The target is a HicA family toxin from an addiction module: MSGRLPTLKARDLISVFKKLGFNEVRHRGAHICFKHPDGRFTLVPYHSSEDIGRGLLRQILREINIPPDELLKLL

The starting design is a 70-residue minibinder: DELREIAEKVLAKADRGEFISEEEFRRFEKFFLKEAVELGYDRENYRLVMRRLSRSEIIDIARDFYEELQ

The predicted pose of the binder on its target:
């Protein structure tokens, strides 16, 4: 069931965030902020054409309490 | 109130490239955690996000929040 986390482009992760109910709130410097109405948020590096490494992706998923399997279903 | 004044001083020091002590930075962080929770951010989630950021990144994010409050 559970597999290794992929590398993702920022735009793919952003698409998943929108499916989960997150919206871009503020963007300055090297990060874009995404906030959910329930109070969760996270920061994504601002390089939409580059991959997000698996380590950072794992940290982001932990921050917003999303299991890897759920992420994979929404890709 | 006192935390707000310290936070504003830290932001000004950051703009000028001045030294910020550990105590000043800790009080700055306390202020912005309080403000974020009042704005509806989840406390635990906020703490996790900030843990992976450098001091300079934290200051940049906090500056954005401060501008929103104006």
């Amino acid at each position: 069931m559970s597999g290794r986390l992929p590398t993702l482009k920022a735009r793919d992760l952003i698409s998943v965030f929108k499916k989960l109910g997150f919206n871009e709130v503020r963007h300055r410097g090297a990060h874009i902020c995404f906030k959910h109405p329930d109070g969760r948020f996270t920061l994504v590096p601002y390089h939409s054409s580059e991959d997000i490494g698996r380590g950072l992706l794992r940290q982001i998923l932990r921050e917003i309490n999303i299991p890897p399997d759920e992420l994979l279903k929404l890709l | 109130d006192e935390l707000r004044e310290i936070a504003e001083k830290v932001l000004a020091k950051a703009d000028r490239g001045e030294f910020i002590s550990e105590e000043e930075f800790r009080r700055f962080e306390k202020f912005f955690l309080k403000e974020a929770v009042e704005l509806g951010y989840d406390r635990e989630n906020y703490r996790l996000v900030m843990r992976r950021l450098s001091r300079s990144e934290i200051i940049d994010i906090a500056r954005d929040f401060y501008e929103e409050l104006q």

The site spans target strands carrying hydrophobic F41 and L43 and basic R26 and R28, plus a helix carrying acidic E63. The binder initially covers it mainly with helices 3 and 4.

Every structure and effect here comes from computational prediction, not measurement. Each mutant is built on the best design so far and compared with it, and only improvements carry forward.

## Mutant 1

Problem: Is predicted binding worse or better with N45E/Y46F/D60R?

Solution: Far worse. Binder N45 originally hydrogen-bonds to the backbone of target F41 and E63, Y46 rests on target F41, and D60 has no steady partner. The mutant cannot be placed reliably, perhaps because glutamate repels target E63.

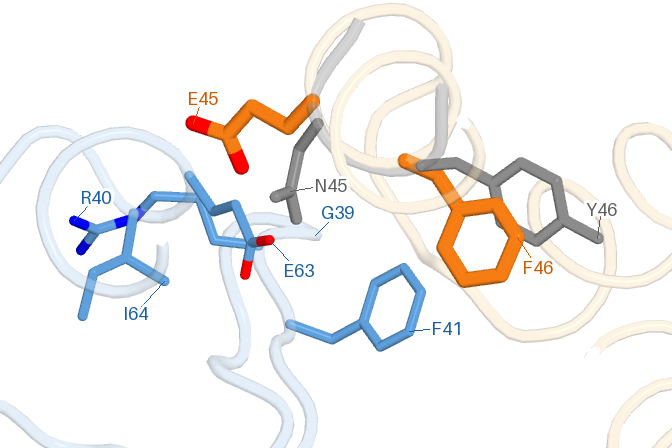
N45E/Y46F overlaid on the earlier pose, with old side chains gray, new ones orange, and target residues, including F41 and E63, blue. Each close-up shows one of several predicted models, with close polar atoms joined by dashes; only those that persist from model to model count as bonds in the text.

## Mutant 2

Problem: What's the predicted effect of G40A/Y41I/V49I on binding?

Solution: Strongly negative. Binder loop residues G40 and Y41 sit by target G39 and K35 respectively, while V49 nestles against target F41, L43 and E63. No convincing complex emerges; added bulk at 40 or 49 may crowd the fit.

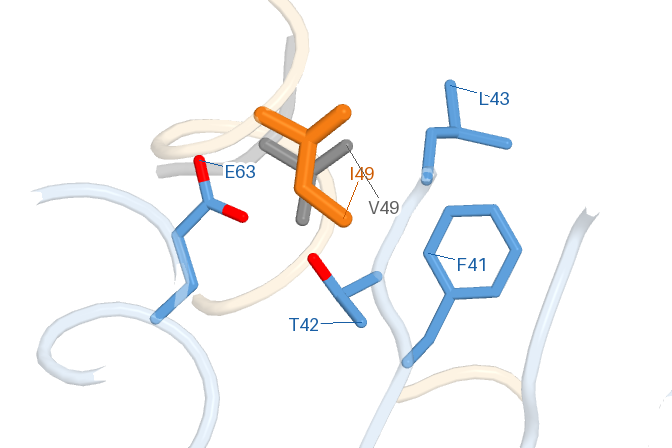
V49I beside target F41, T42, L43 and E63.

## Mutant 3

Problem: Does predicted binding survive L3Y/N45S/L48R intact?

Solution: Yes, essentially unchanged. On helix 3, S45 keeps the hydrogen bond to target E63's backbone. R48 adds one to target R62's backbone, possibly offset by their like charges. Binder position 3 stays out of contact.

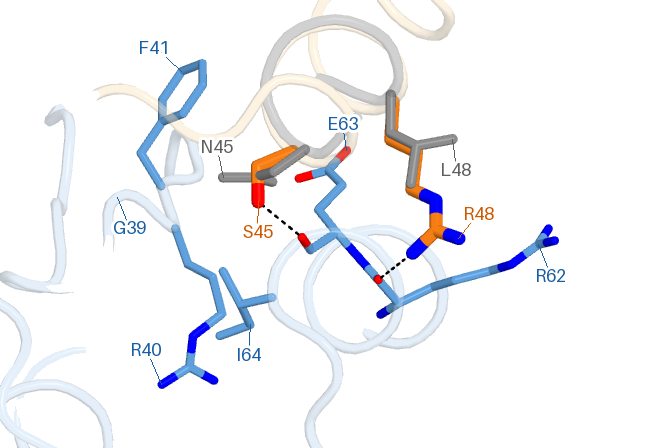
N45S/L48R near target F41, R62 and E63.

## Mutant 4

Problem: Is N45E/E57L a gain, a loss or neutral for modelled binding?

Solution: A large loss, with no dependable pose. Binder E57 had touched target H31. Glutamate at 45 again suggests a charge conflict with target E63, though it isn't tested alone.

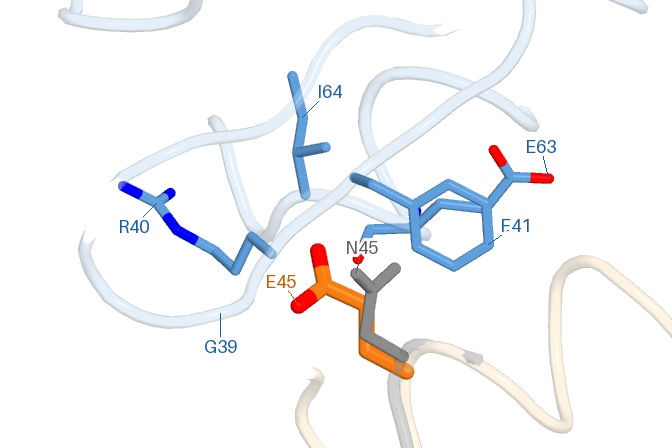
N45E overlaid on the earlier pose near target R40, F41 and E63.

## Mutant 5

Problem: Does V49Y/R52Y bring stronger predicted binding?

Solution: No, it weakens sharply, leaving placement uncertain. Binder R52 had hydrogen-bonded to target T42 and the L43 backbone and formed a salt bridge with E63. Tyrosine lacks that charge, and may be too large for V49's spot.

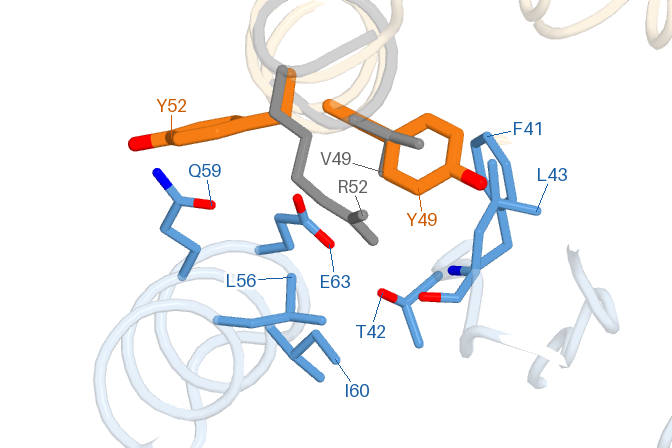
V49Y/R52Y overlaid on the earlier pose near target T42, L43 and E63.

## Mutant 6

Problem: Is predicted binding lower or higher after R52K/D64A?

Solution: Much lower, with no trustworthy arrangement. Lysine keeps the charge but probably cannot reproduce arginine's several hydrogen bonds. Alanine also removes binder D64's salt bridge with target R28.

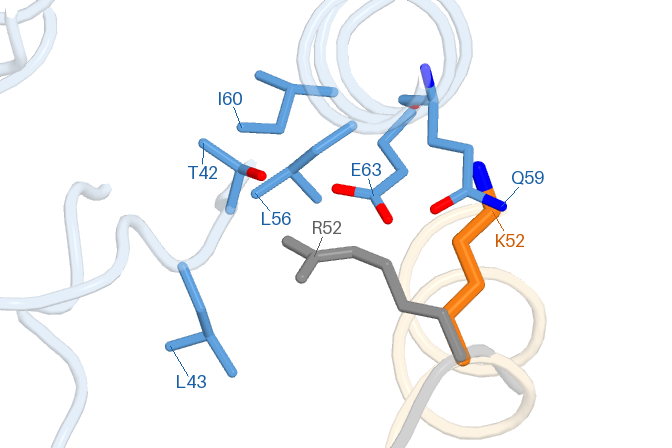
R52K overlaid on the earlier pose near target T42, L43 and E63.

## Mutant 7

Problem: Is modelled binding worse or better with Y46Q/L53F?

Solution: Neither. Binder Q46 still meets target F41, and the larger loop residue F53 reaches target H31 as well as L43. Losses elsewhere, including the salt bridge to target R28, may cancel any benefit.

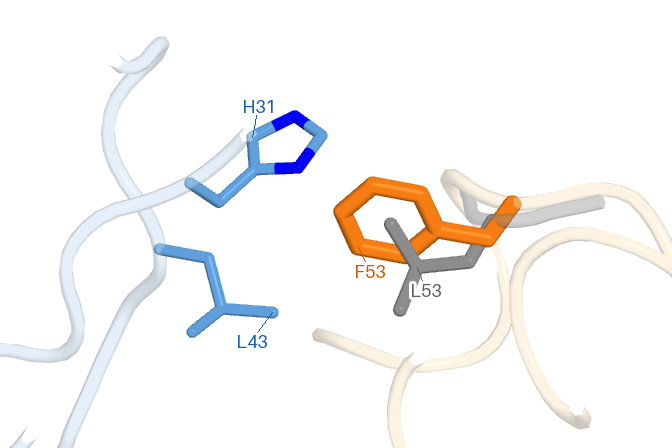
L53F beside target H31 and L43.

## Mutant 8

Problem: What's the expected effect of I61F/D64S on binding?

Solution: Positive, so both helix 4 mutations carry forward. Where I61 touched target L43, phenylalanine also reaches H27 and F41. Serine trades the salt bridge with target R28 for a hydrogen bond to its backbone. Either could explain the gain.

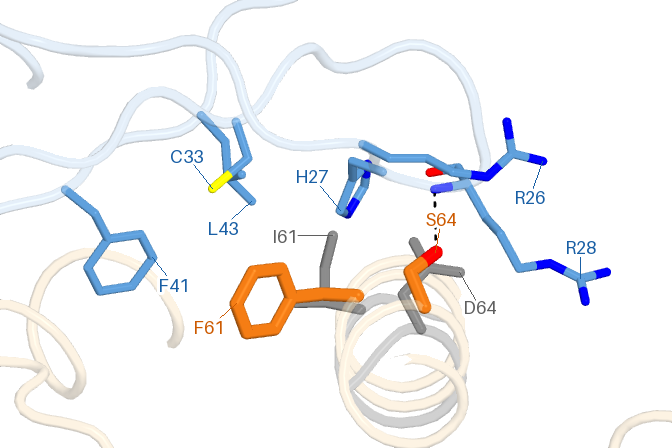
I61F/D64S among target H27, R28, F41 and L43.

## Mutant 9

Problem: Does modelled binding survive I20S/V49I/S64E intact?

Solution: No, it weakens. Binder I49 keeps valine's contacts and adds target T42, E64 still bonds to target R28's backbone, and position 20 remains off the interface. These contacts don't explain the decline.

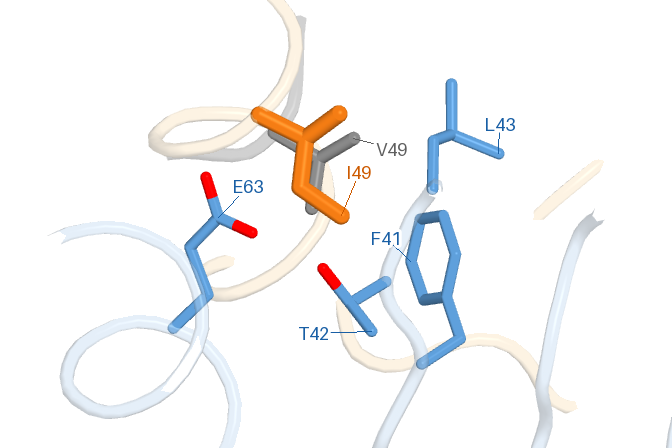
V49I against target F41, T42, L43 and E63.

## Mutant 10

Problem: Is F32Y/Y41I a gain, a loss or neutral for predicted binding?

Solution: A gain, and both are kept. Binder I41 touches target K35 and F41 as tyrosine did, and position 32 still has no steady contact. The benefit may be indirect: helix 2 now engages, pairing E35 with target R28 and L39 with target V25, while binder D42 and N45 lose hydrogen bonds.

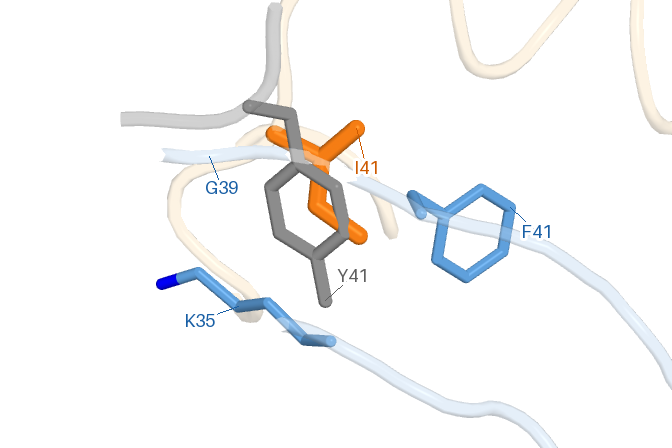
Y41I beside target K35, G39 and F41.

## Mutant 11

Problem: Does L39W/V49I/F61D strengthen predicted binding over the best design so far?

Solution: No, it weakens greatly, and no clear pose remains. Aspartate puts a charge where binder F61 lay against target C33 and L43. Tryptophan may also overfill L39's place by target V25 and R26.

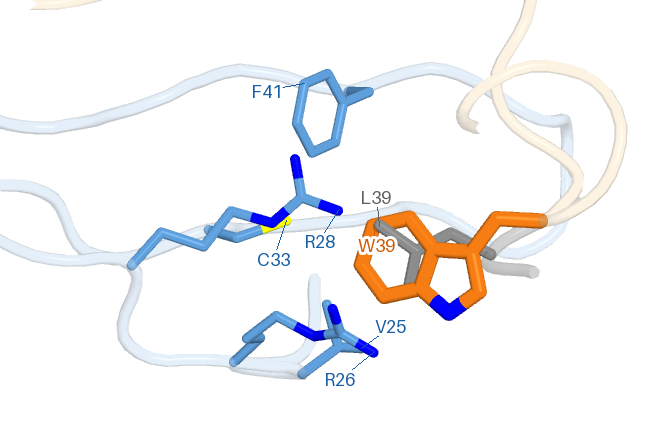
L39W near target V25, R26, C33 and F41.

## Mutant 12

Problem: Is computed binding lower or higher after Y32F/S64D?

Solution: Lower. Binder D64 still hydrogen-bonds to target R28, but helix 2 loses its contacts with target V25 and R28. Y32's hydroxyl might support that helix indirectly, or aspartate might compete with binder E35 for the arginine.

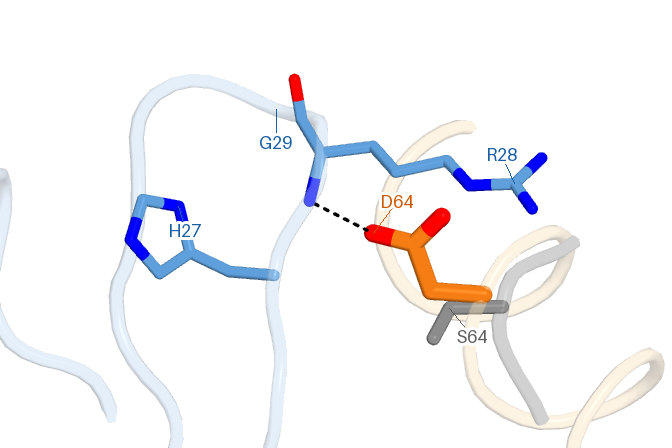
S64D near target H27, R28 and G29, with the old binder overlaid on the new pose.

## Mutant 13

Problem: Is predicted binding worse or better with L39M/F61I/F65L?

Solution: Better, and all three carry forward. Methionine keeps leucine's contacts and extends to target C33 and F41. The smaller I61 withdraws from target C33 and L43, while L65 stays on target R28. Flexible methionine plausibly fills space the ring at 61 vacates.

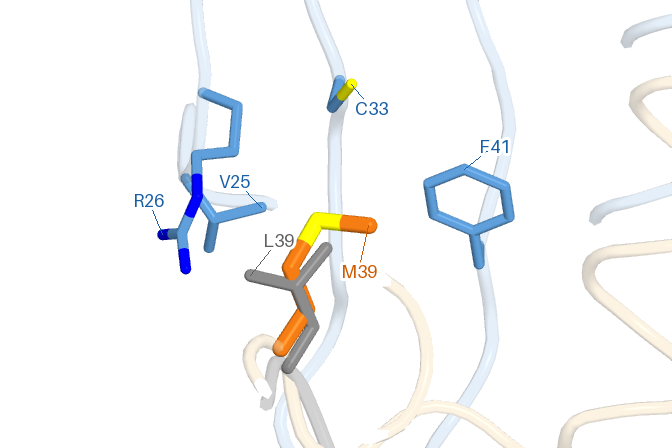
L39M among target V25, R26, C33 and F41.

## Mutant 14

Problem: What's the modelled effect of N45L/E68Q on binding?

Solution: Strongly negative, with no reliable docking. Neutral glutamine cannot keep binder E68's salt bridge with target R28. N45 only grazes target G39 and F41 by now, but leucine may suit that spot poorly.

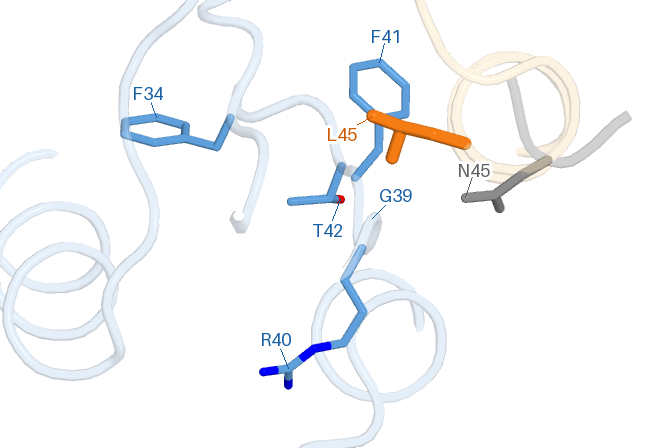
N45L overlaid on the earlier pose near target G39, R40 and F41.

## Mutant 15

Problem: Does expected binding survive V49F/L53A intact?

Solution: No, it falls steeply and the pose becomes uncertain. Binder V49 and L53 both cover target L43. Enlarging one and shrinking the other probably leaves a clash beside a gap.

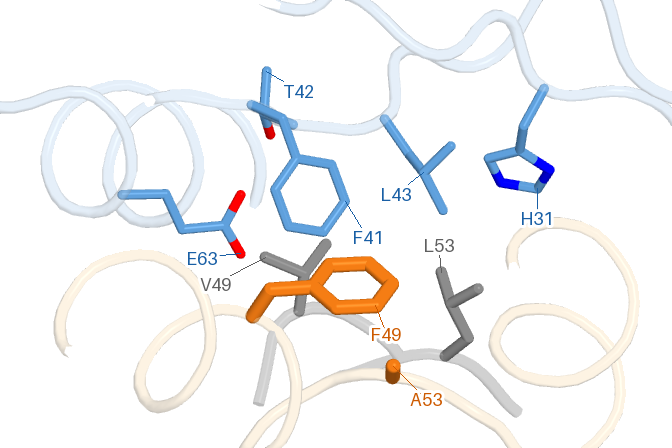
V49F/L53A near target H31, F41 and L43.

## Mutant 16

Problem: Is R52K/E57K a gain, a loss or neutral for computed binding?

Solution: A large loss. The binder shifts: K57 leaves target H31 and takes over R52's bonds with target T42, L43 and E63, while K52 moves toward target R62 and N65. That pocket seems to attract a positive charge even at the expense of V49's packing.

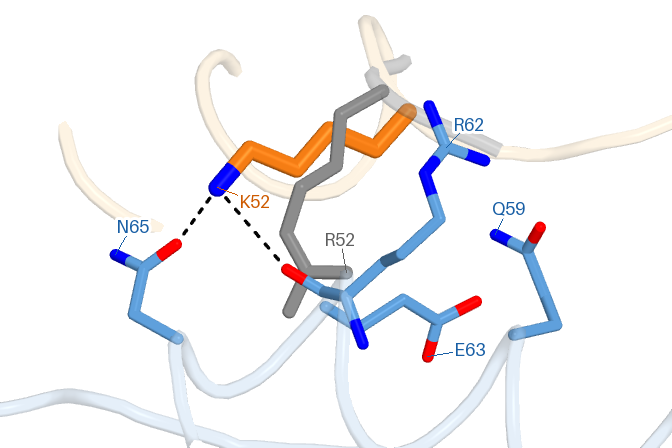
R52K near target Q59, R62 and N65, with the old binder overlaid on the new pose.

## Mutant 17

Problem: Does L53P/D60N bring stronger modelled binding?

Solution: No, far weaker, without a credible pose. Proline may distort the loop where binder L53 covers target H31 and L43. Asparagine could also alter D60's hydrogen bond to target A30's backbone.

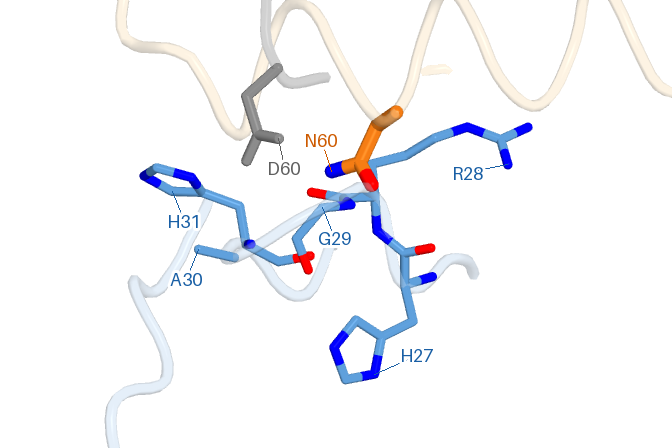
D60N overlaid on the earlier pose near target G29, A30 and H31.

## Mutant 18

Problem: Is predicted binding lower or higher after V49I/I61F?

Solution: Much lower. Binder I49 keeps valine's partners, but F61 moves from target R28 and H31 onto C33, F41 and L43. Binder M39 loses target V25, and E35 loses its salt bridges. Phenylalanine was part of an earlier gain, so it may now compete with methionine, or I49 may be responsible.

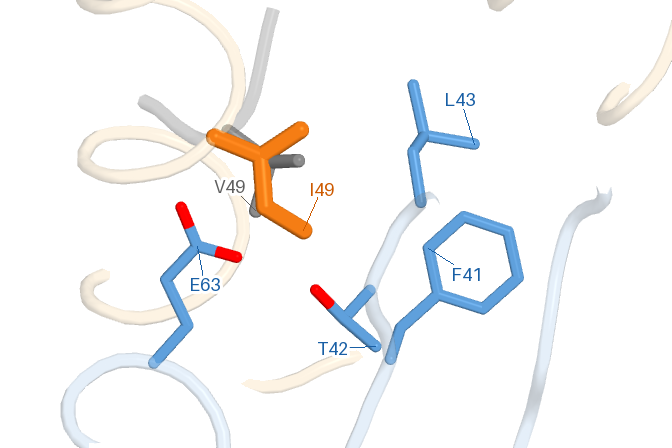
V49I beside target F41, T42, L43 and E63.

## Mutant 19

Problem: Is expected binding worse or better with E35L/L53I/L65K?

Solution: Far worse. Binder L35 forfeits the salt bridges to target R26 and R28, and I53 keeps target L43 but loses H31. K65 leaves target R28, plausibly through charge repulsion.

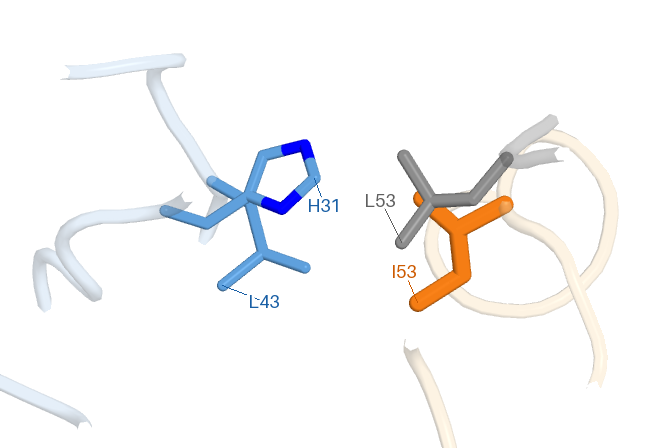
L53I beside target H31 and L43.

## What the target wants

The best design overall combines F32Y/L39M/Y41I/D64S/F65L, with position 61 back at isoleucine, and is predicted to bind far better than the start: DELREIAEKVLAKADRGEFISEEEFRRFEKFYLKEAVEMGIDRENYRLVMRRLSRSEIIDIARSLYEELQ

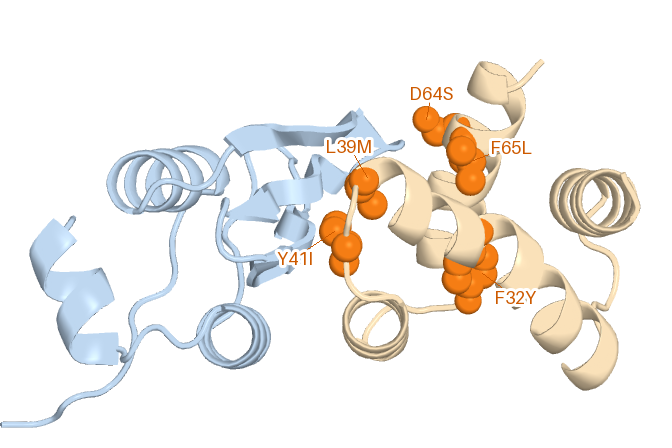
The final complex, with the target pale blue, the binder pale orange, and side chains changed from the start as orange spheres.

Because mutations come in groups, individual preferences are inferences. The predictions favor arginine at binder position 52, linking target T42, L43 and E63. Around target F41 and L43, they favor closely fitted hydrophobic side chains: valine at 49, leucine at 53 (phenylalanine appears tolerated) and isoleucine at 41. Methionine at 39 works well with isoleucine at 61, and tyrosine at 32 may help indirectly.

Facing target R26 and R28, the predictions favor binder glutamates at 35 and 68, a small serine at 64 and leucine at 65, with D60 bonding to the nearby target backbone. They argue against anything larger than valine at binder position 49, replacing R52 even with lysine, glutamate or leucine at 45, alanine or proline at 53, and charged substitutions such as D61 or K65.